# Mutations in a minibinder against a clostridial DNA alkylation repair protein

The site on this DNA alkylation repair protein from Clostridia poses a mixed chemical problem. Tryptophans and phenylalanines lie beside both acidic and basic side chains, so a binder must cover aromatic surface while accommodating charges of either sign. The starting design, a 77-residue minibinder, meets this site with its second and third helices.

All structures and outcomes here are computed, with no affinity measurements behind them.

Target sequence: MLKDSMQRTDLDRIKRLIINKSWWDSVDSLANIIGILCAKYPELVQNHILSWAESENIWLVRISVLFQLKYKENTDRELLKLIILKNTNNKEFFITKAFGWALREYSMTNKEWVKLFLESNTLQSLSVREASKYL

Starting binder sequence: MSLAEAKAKLKKMRDRIRELMREIEENGASEEAMFDLADAVDEGHETRMELGVPATEEDMEVFREFYELWTSYKASQ

This is the structural model for those sequences.
Amino acid sequence: MLKDSMQRTDLDRIKRLIINKSWWDSVDSLANIIGILCAKYPELVQNHILSWAESENIWLVRISVLFQLKYKENTDRELLKLIILKNTNNKEFFITKAFGWALREYSMTNKEWVKLFLESNTLQSLSVREASKYL
Amino acid sequence: MSLAEAKAKLKKMRDRIRELMREIEENGASEEAMFDLADAVDEGHETRMELGVPATEEDMEVFREFYELWTSYKASQ
């Protein structure tokens, strides 16, 4: 796929793939692609990502957490916090691991923020275990 | 790494997951054992993604066995 040639309208096609043809591997591949799209077209976060965070479809929720996995210093940590806190009651393996993974990855950029976040909020134990691996 | 080497590495990781599940069946589901198993499953997934190797039917079977065990464990908590 030519990621640099993708257009903002491609997100609707990608969403249909997520809903109709998802398995763990395909979802995580699409999360990276969606992260590139949202970096290029930041309005997609408001127009799509925020609604995915509230979806009953676990794969849309997982992508809403992981799309900024590679953003490092460009991570919108308040957005990450918002999405995680809206979903703390969700015990799904794929969701709880996604929270942990996103927090673990961001801890490589901002360790102290992640430490404070974990101390200040209650998450599923699997999320905390994963997020804490390098703290 | 070659495709053959990648498949061999992934098979070793799959074998490790089966071993962990067997130990849980024999010795019981402690939190530590279940979290070690969940980590091994997740690491297998991450490695497969990094190597660009599609999941096989055996990978899917191992995951289904894990997922049943995991959901049963979480329901008992």

Each round mutates the working design, the best binder so far, and is compared with it.

## Round 1: arginine 48 to asparagine

With Asn48 in helix 2, predicted binding is reduced. Arg48 forms a salt bridge with target Asp25, whereas the shorter, neutral asparagine finds no lasting partner. Bridges to target Lys97, Arg104 and Arg129 also disappear, so the cost may extend beyond this position. Arg48 stays.

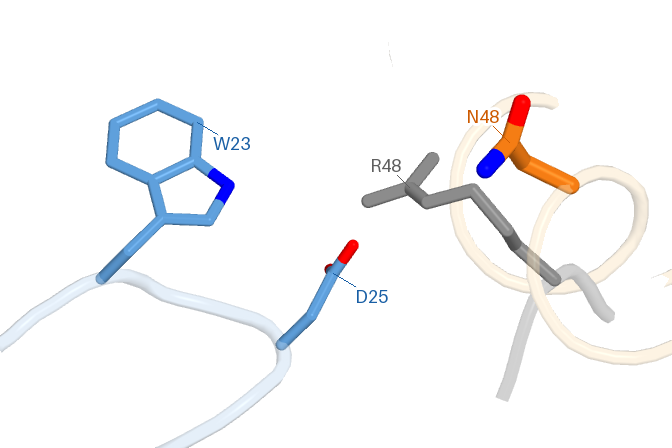
Arginine 48 to asparagine near target Trp23 and Asp25, with the old side chain gray, the new one orange and target residues blue. These views use one predicted model apiece and draw its polar contacts as dashes; the description keeps to bonds found in a majority of the models.

## Round 2: arginine 48 to tyrosine

The Tyr48 variant is inferior by the score and is set aside. The ring lies against target Asp25 but cannot pair with its charge, and binder His45 loses its hydrogen bond to that aspartate. Bridges to target Lys97 and Arg129 also lapse. Both replacements suggest that position 48 benefits from a positive charge.

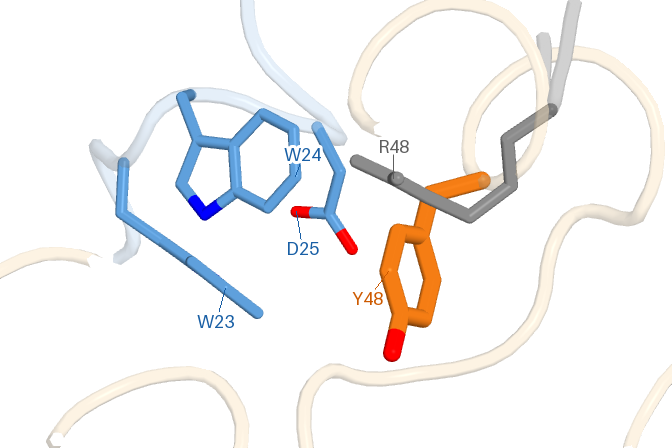
Arginine 48 to tyrosine, with target Trp23, Trp24 and Asp25.

## Round 3: glutamate 46 to alanine, phenylalanine 63 to glutamine, tyrosine 67 to leucine

Together these mutations give an expected weaker binder, which is not kept. Ala46 gives up the salt bridge to target Arg104. In helix 3, Phe63 covers target Trp23, Trp24 and Phe94, while Gln63 reaches only Trp24. Leu67 contacts target Phe93 and Phe94 but lacks the hydroxyl that bonds to Glu92. The individual costs cannot be separated.

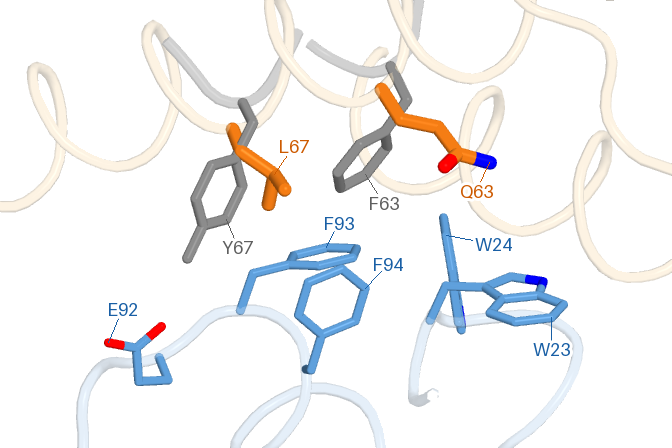
Phenylalanine 63 to glutamine and tyrosine 67 to leucine, with target Trp23, Trp24, Glu92, Phe93 and Phe94.

## Round 4: aspartate 39 to leucine, glutamate 46 to lysine, phenylalanine 66 to methionine

The modelled interface deteriorates sharply, and the combination is discarded. Leu39 trades salt bridges with target Lys97 and Arg129 for contact with Phe93. Lys46 places a positive charge beside target Arg104, formerly the glutamate's partner. Position 66 moves from target Phe93 to Phe94 as the binder shifts. Removing acids that face basic residues plausibly contributes.

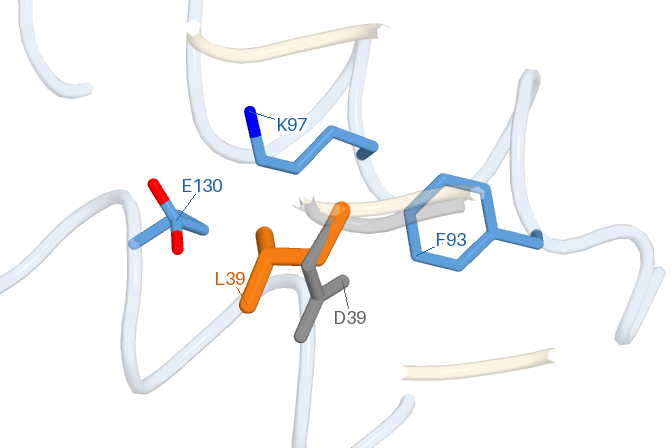
Aspartate 39 to leucine near target Phe93, Lys97 and Glu130, with the old binder superimposed on the new pose.

## Round 5: histidine 45 to tryptophan, methionine 49 to phenylalanine, alanine 55 to serine

This set is predicted to destabilize the complex greatly and is dropped. Trp45 gains contact with target Trp101 and still bonds to Asp28, but loses the histidine's hydrogen bonds to Trp24 and Asp25. Phe49 leaves target Asp25 for Asp28 and Trp101, while Ser55, in a loop, bonds to Asp25. Binder Phe63 loses target Trp23. The larger rings may crowd this region, although the contacts do not clearly explain so large a decline.

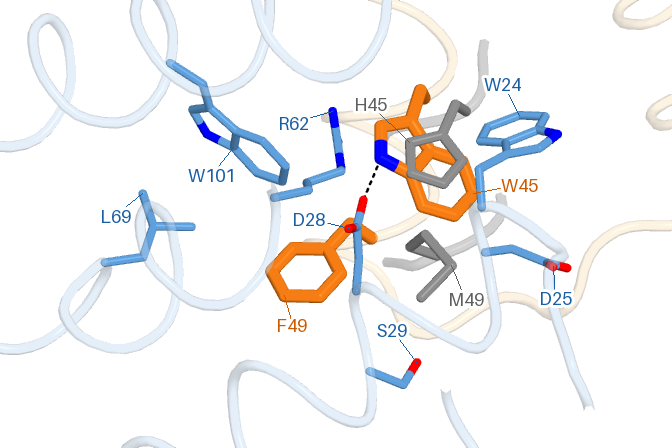
Histidine 45 to tryptophan and methionine 49 to phenylalanine, with target residues including Trp24, Asp25, Asp28 and Trp101.

## Round 6: aspartate 39 to glutamate

Predicted binding is reduced with Glu39, so the aspartate remains. The longer acid keeps the bridge to target Arg129, exchanges Lys97 for Lys133 and escapes the nearby negative charge of Glu130. That looks like a fair trade, and the contacts leave the decline unexplained.

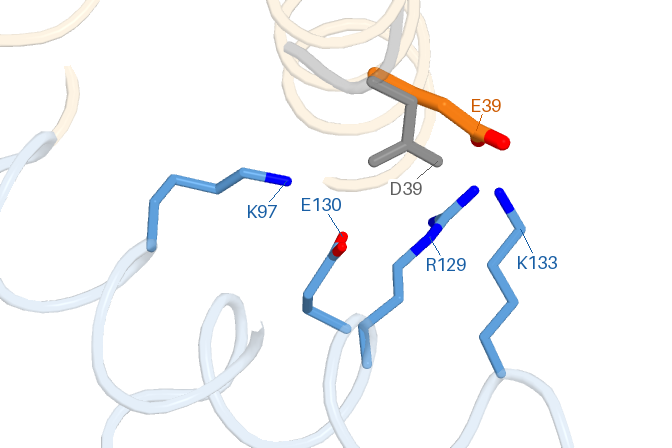
Aspartate 39 to glutamate, with target Lys97, Arg129, Glu130 and Lys133.

## Round 7: alanine 55 to arginine

Arg55 yields an expected weaker binder and is not adopted. The loop alanine only grazes target Trp23 and Asp25, and arginine forms no persistent contact despite the nearby acid. Binder His45 also loses its hydrogen bond to target Asp25. A complementary charge apparently offers little unless it is positioned to pair.

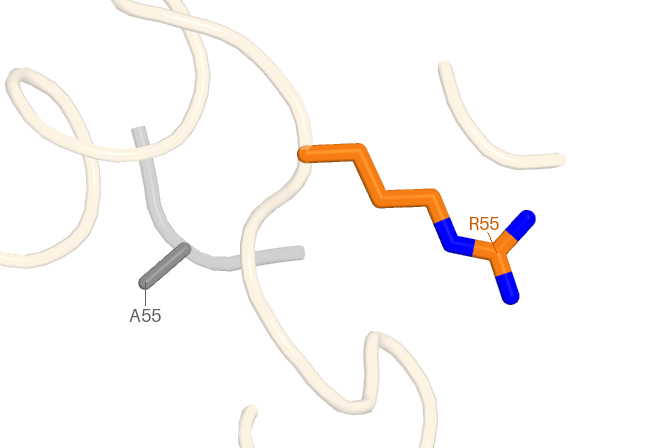
Alanine 55 to arginine, with the old binder superimposed on the new pose and no target residue close enough to draw.

## Round 8: phenylalanine 63 to asparagine

With Asn63, predicted binding is essentially unchanged, and the working design stands. Asparagine retains target Trp24 but releases Trp23 and Phe94. Elsewhere, binder Ala55 settles against target Trp23, binder Glu46 meets target Trp101, and binder Asp42 loses its bridge to target Lys97. The ring at 63 seems dispensable, perhaps because other contacts compensate.

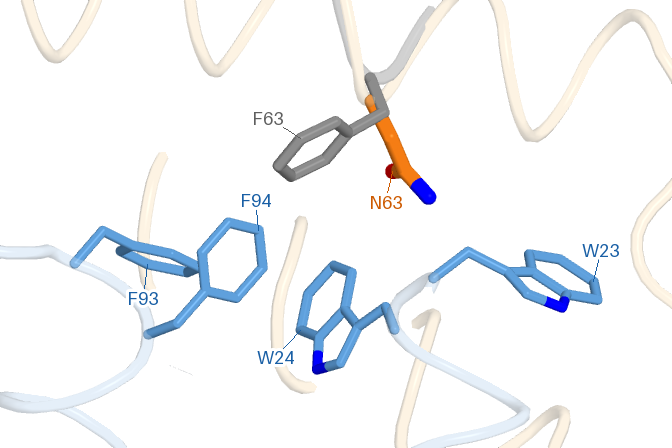
Phenylalanine 63 to asparagine, with target Trp23, Trp24, Phe93 and Phe94.

## Round 9: phenylalanine 35 to asparagine, aspartate 36 to alanine, phenylalanine 63 to tyrosine

This variant is about level by the score and is not carried forward. In helix 2, Asn35 hydrogen-bonds to target Ser125 and preserves the phenylalanine's contacts with Leu126 and Arg129. Ala36 forfeits the bridge to target Arg129, and Tyr63 keeps target Trp23 and Trp24 but not Phe94. New hydrogen bonds from binder Glu31 and Trp70 may offset those lost by His45.

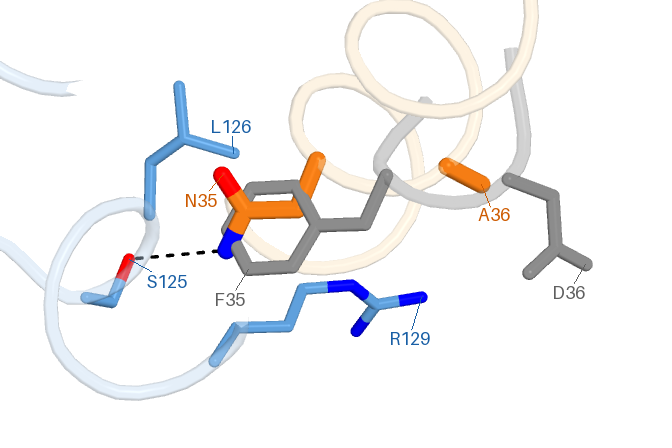
Phenylalanine 35 to asparagine and aspartate 36 to alanine, with target Ser125, Leu126 and Arg129.

## Round 10: aspartate 42 to glycine

Predicted binding is improved, and Gly42 enters the working design. Asp42, in helix 2, bridges to target Lys97 but also lies near the like charge of Glu130. Glycine only brushes target Trp24 and Lys97, while binder Glu46 gains contact with target Trp101. Relief of repulsion or crowding probably outweighs the lost bridge and glycine's usual cost to a helix.

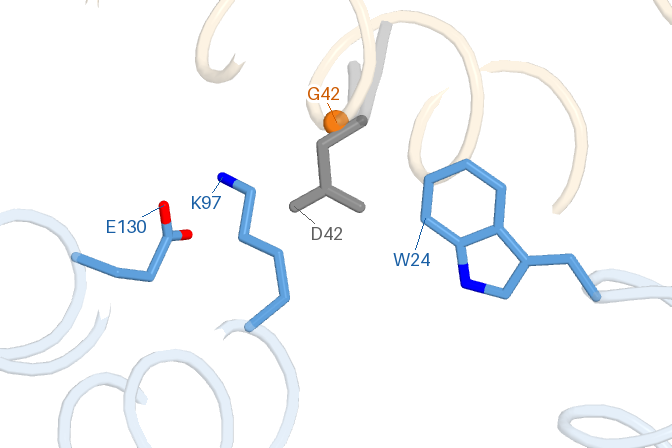
Aspartate 42 to glycine, with target Trp24, Lys97 and Glu130.

## Round 11: tyrosine 67 to aspartate

Asp67 is predicted to destabilize the complex severely, so tyrosine is retained. Tyr67 rests against target Glu92 and Phe94 and hydrogen-bonds to the glutamate. Aspartate keeps none of these contacts, and a short acid is chemically ill suited to a surface formed by a carboxylate and an aromatic ring.

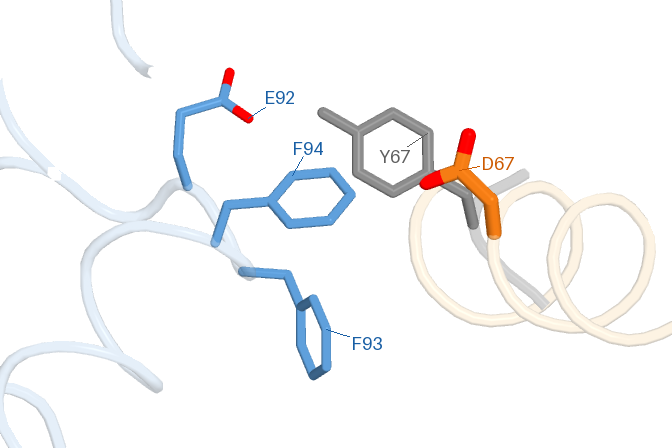
Tyrosine 67 to aspartate, with target Glu92, Phe93 and Phe94.

## Round 12: tyrosine 67 to histidine

The modelled interface deteriorates with His67, though less than with aspartate, and Tyr67 again stays. Histidine preserves the hydrogen bond to target Glu92 and the contact with Phe94, but no longer lies against Glu92. The series suggests that ring size matters alongside hydrogen bonding.

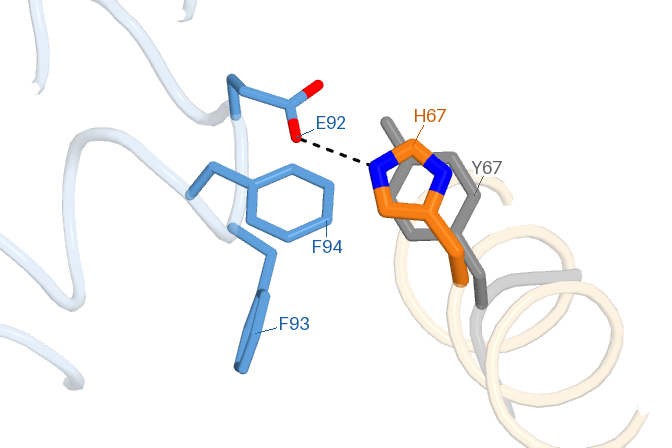
Tyrosine 67 to histidine, with target Glu92, Phe93 and Phe94.

## Round 13: aspartate 39 to phenylalanine, glutamate 46 to arginine, arginine 48 to glutamine

The combination is far inferior by the score and is rejected. Phe39 lies against target Arg129 and Glu130 without the former salt bridge to Arg129. Arg46 pairs with target Glu130 but sits near the positive Lys97 and Arg104. Gln48 reduces the bridge with target Asp25 to a hydrogen bond. Each mutation removes an established charge pair, and any may contribute.

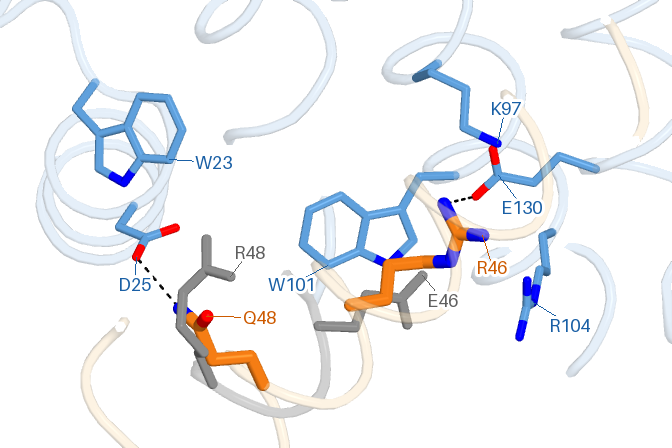
Glutamate 46 to arginine and arginine 48 to glutamine, with target Trp23, Asp25, Lys97, Trp101, Arg104 and Glu130.

## Round 14: aspartate 36 to asparagine, alanine 38 to methionine, phenylalanine 66 to arginine

A much weaker binder is expected, and none of these mutations is kept. Asn36 loses the bridge to target Arg129, and Arg66 abandons target Phe93. Where Ala38 scarcely meets the target, methionine reaches Trp24, Phe93 and Phe94. The pose shifts, taking binder Phe35 away from target Ser125 and Arg129. Added bulk at 38 or the missing ring at 66 could underlie the movement.

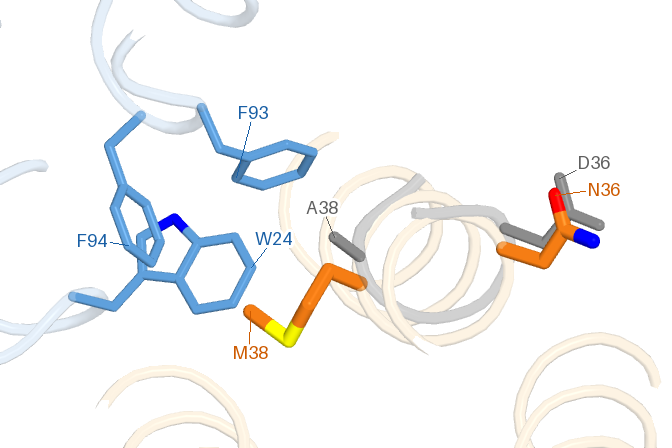
Alanine 38 to methionine and aspartate 36 to asparagine, with target Trp24, Phe93 and Phe94 and the old binder superimposed on the new pose.

## Round 15: phenylalanine 35 to leucine

The modelled interface improves, and Leu35 joins Gly42 in the working design. Phe35 at this stage contacts target Ser125 and Arg129; leucine keeps both and adds Leu126, suggesting a better fit for the smaller, branched side chain. Binder Glu31 also bonds to target Ser125, although that bond appears in inferior variants too.

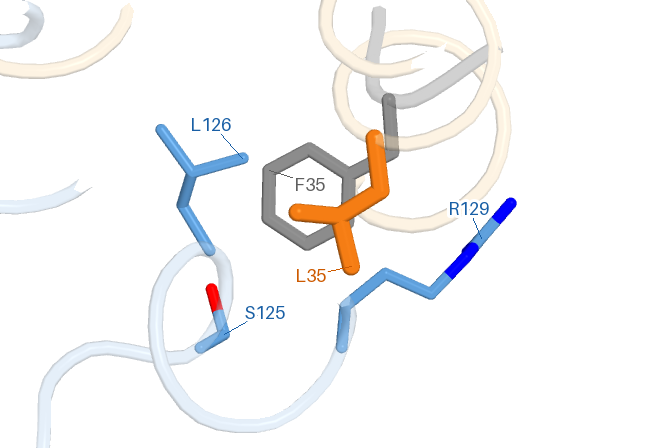
Phenylalanine 35 to leucine, with target Ser125, Leu126 and Arg129.

## Round 16: glutamate 32 to tyrosine, aspartate 36 to asparagine, lysine 74 to phenylalanine

Predicted binding is greatly reduced, leaving the working design as it is. Tyr32, like the glutamate, only skims target Arg129, and Asn36 offers that arginine a hydrogen bond in place of a salt bridge. In helix 3, Phe74 loses the lysine's contact with target Lys91. Neutralizing two acids near Arg129 may be costly, but neither change is isolated.

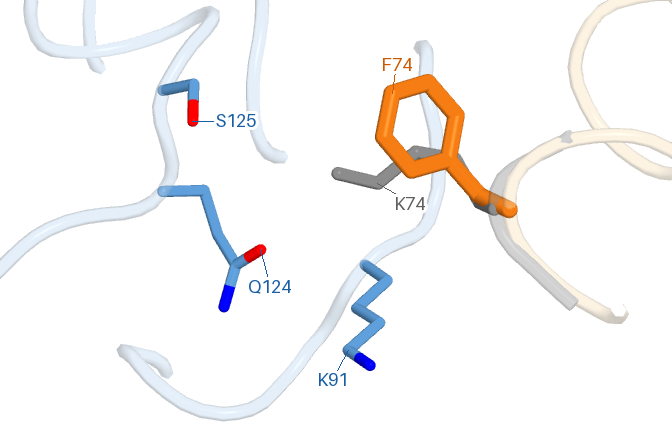
Lysine 74 to phenylalanine, with target Lys91, Gln124 and Ser125.

## Round 17: alanine 55 to proline, phenylalanine 63 to aspartate, threonine 71 to asparagine

These mutations are predicted to stabilize the complex, and all are carried forward. Pro55 rests on target Asp25 and may stiffen its loop. Asp63 keeps target Trp23 and hydrogen-bonds to Trp24, although it releases Phe93 and Phe94 and lies near the negative Asp25. Neither residue at 71 engages the target steadily. The backbone of binder Ala38 now bonds to target Lys97, while binder His45 trades hydrogen bonds with target Trp24 and Asp25 for contact with Trp101. The gain belongs to the set as a whole.

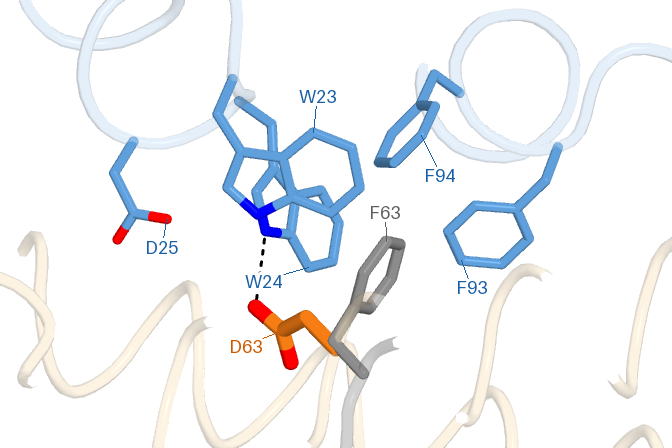
Phenylalanine 63 to aspartate, with target Trp23, Trp24, Asp25, Phe93 and Phe94.

## The final design

The best design overall carries Leu35, Gly42, Pro55, Asp63 and Asn71. It is far superior to the start by the score, and its interface is predicted with confidence.

Final binder sequence: MSLAEAKAKLKKMRDRIRELMREIEENGASEEAMLDLADAVGEGHETRMELGVPPTEEDMEVDREFYELWNSYKASQ

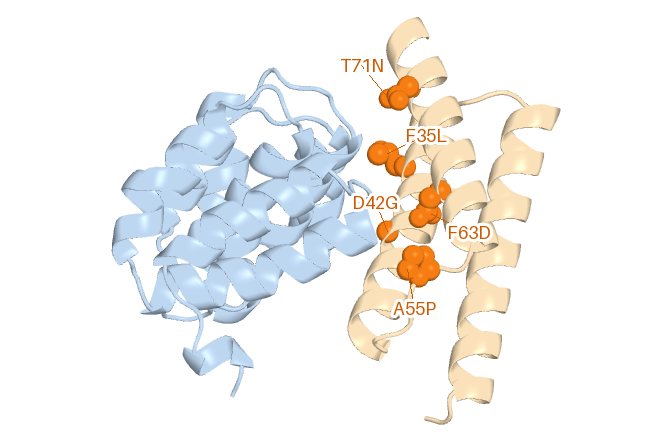
The final complex, with the target pale blue, the binder pale orange and side chains that differ from the start shown as orange spheres.

## What the predictions favor at this site

Along binder helix 2, the predictions favor matched charges: Arg48 opposite target Asp25, Glu46 opposite target Arg104, and acids at 32, 36 and 39 around target Arg129. Only the preferences at 48 and 39 rest on single mutations. They also favor leucine at 35, against target Leu126 and Arg129, and glycine over aspartate at 42, near target Lys97 and Glu130. Binder Val41 covers target Trp24, while binder His45 bonds to target Asp28 and contacts Trp101.

In helix 3, position 67 is best served, among the residues tried, by tyrosine, which combines aromatic packing with a hydrogen bond to target Glu92. Binder Phe66 and Trp70 cover target Phe93, whereas position 63 tolerates a small polar residue.

The predictions argue against replacing Arg48 with a neutral residue, lengthening Asp39, shrinking Tyr67 or placing arginine at 55. On the weaker evidence of combined mutations, they also disfavor a positive charge at 46, added bulk at 38, 45 and 49, and loss of the ring at 66.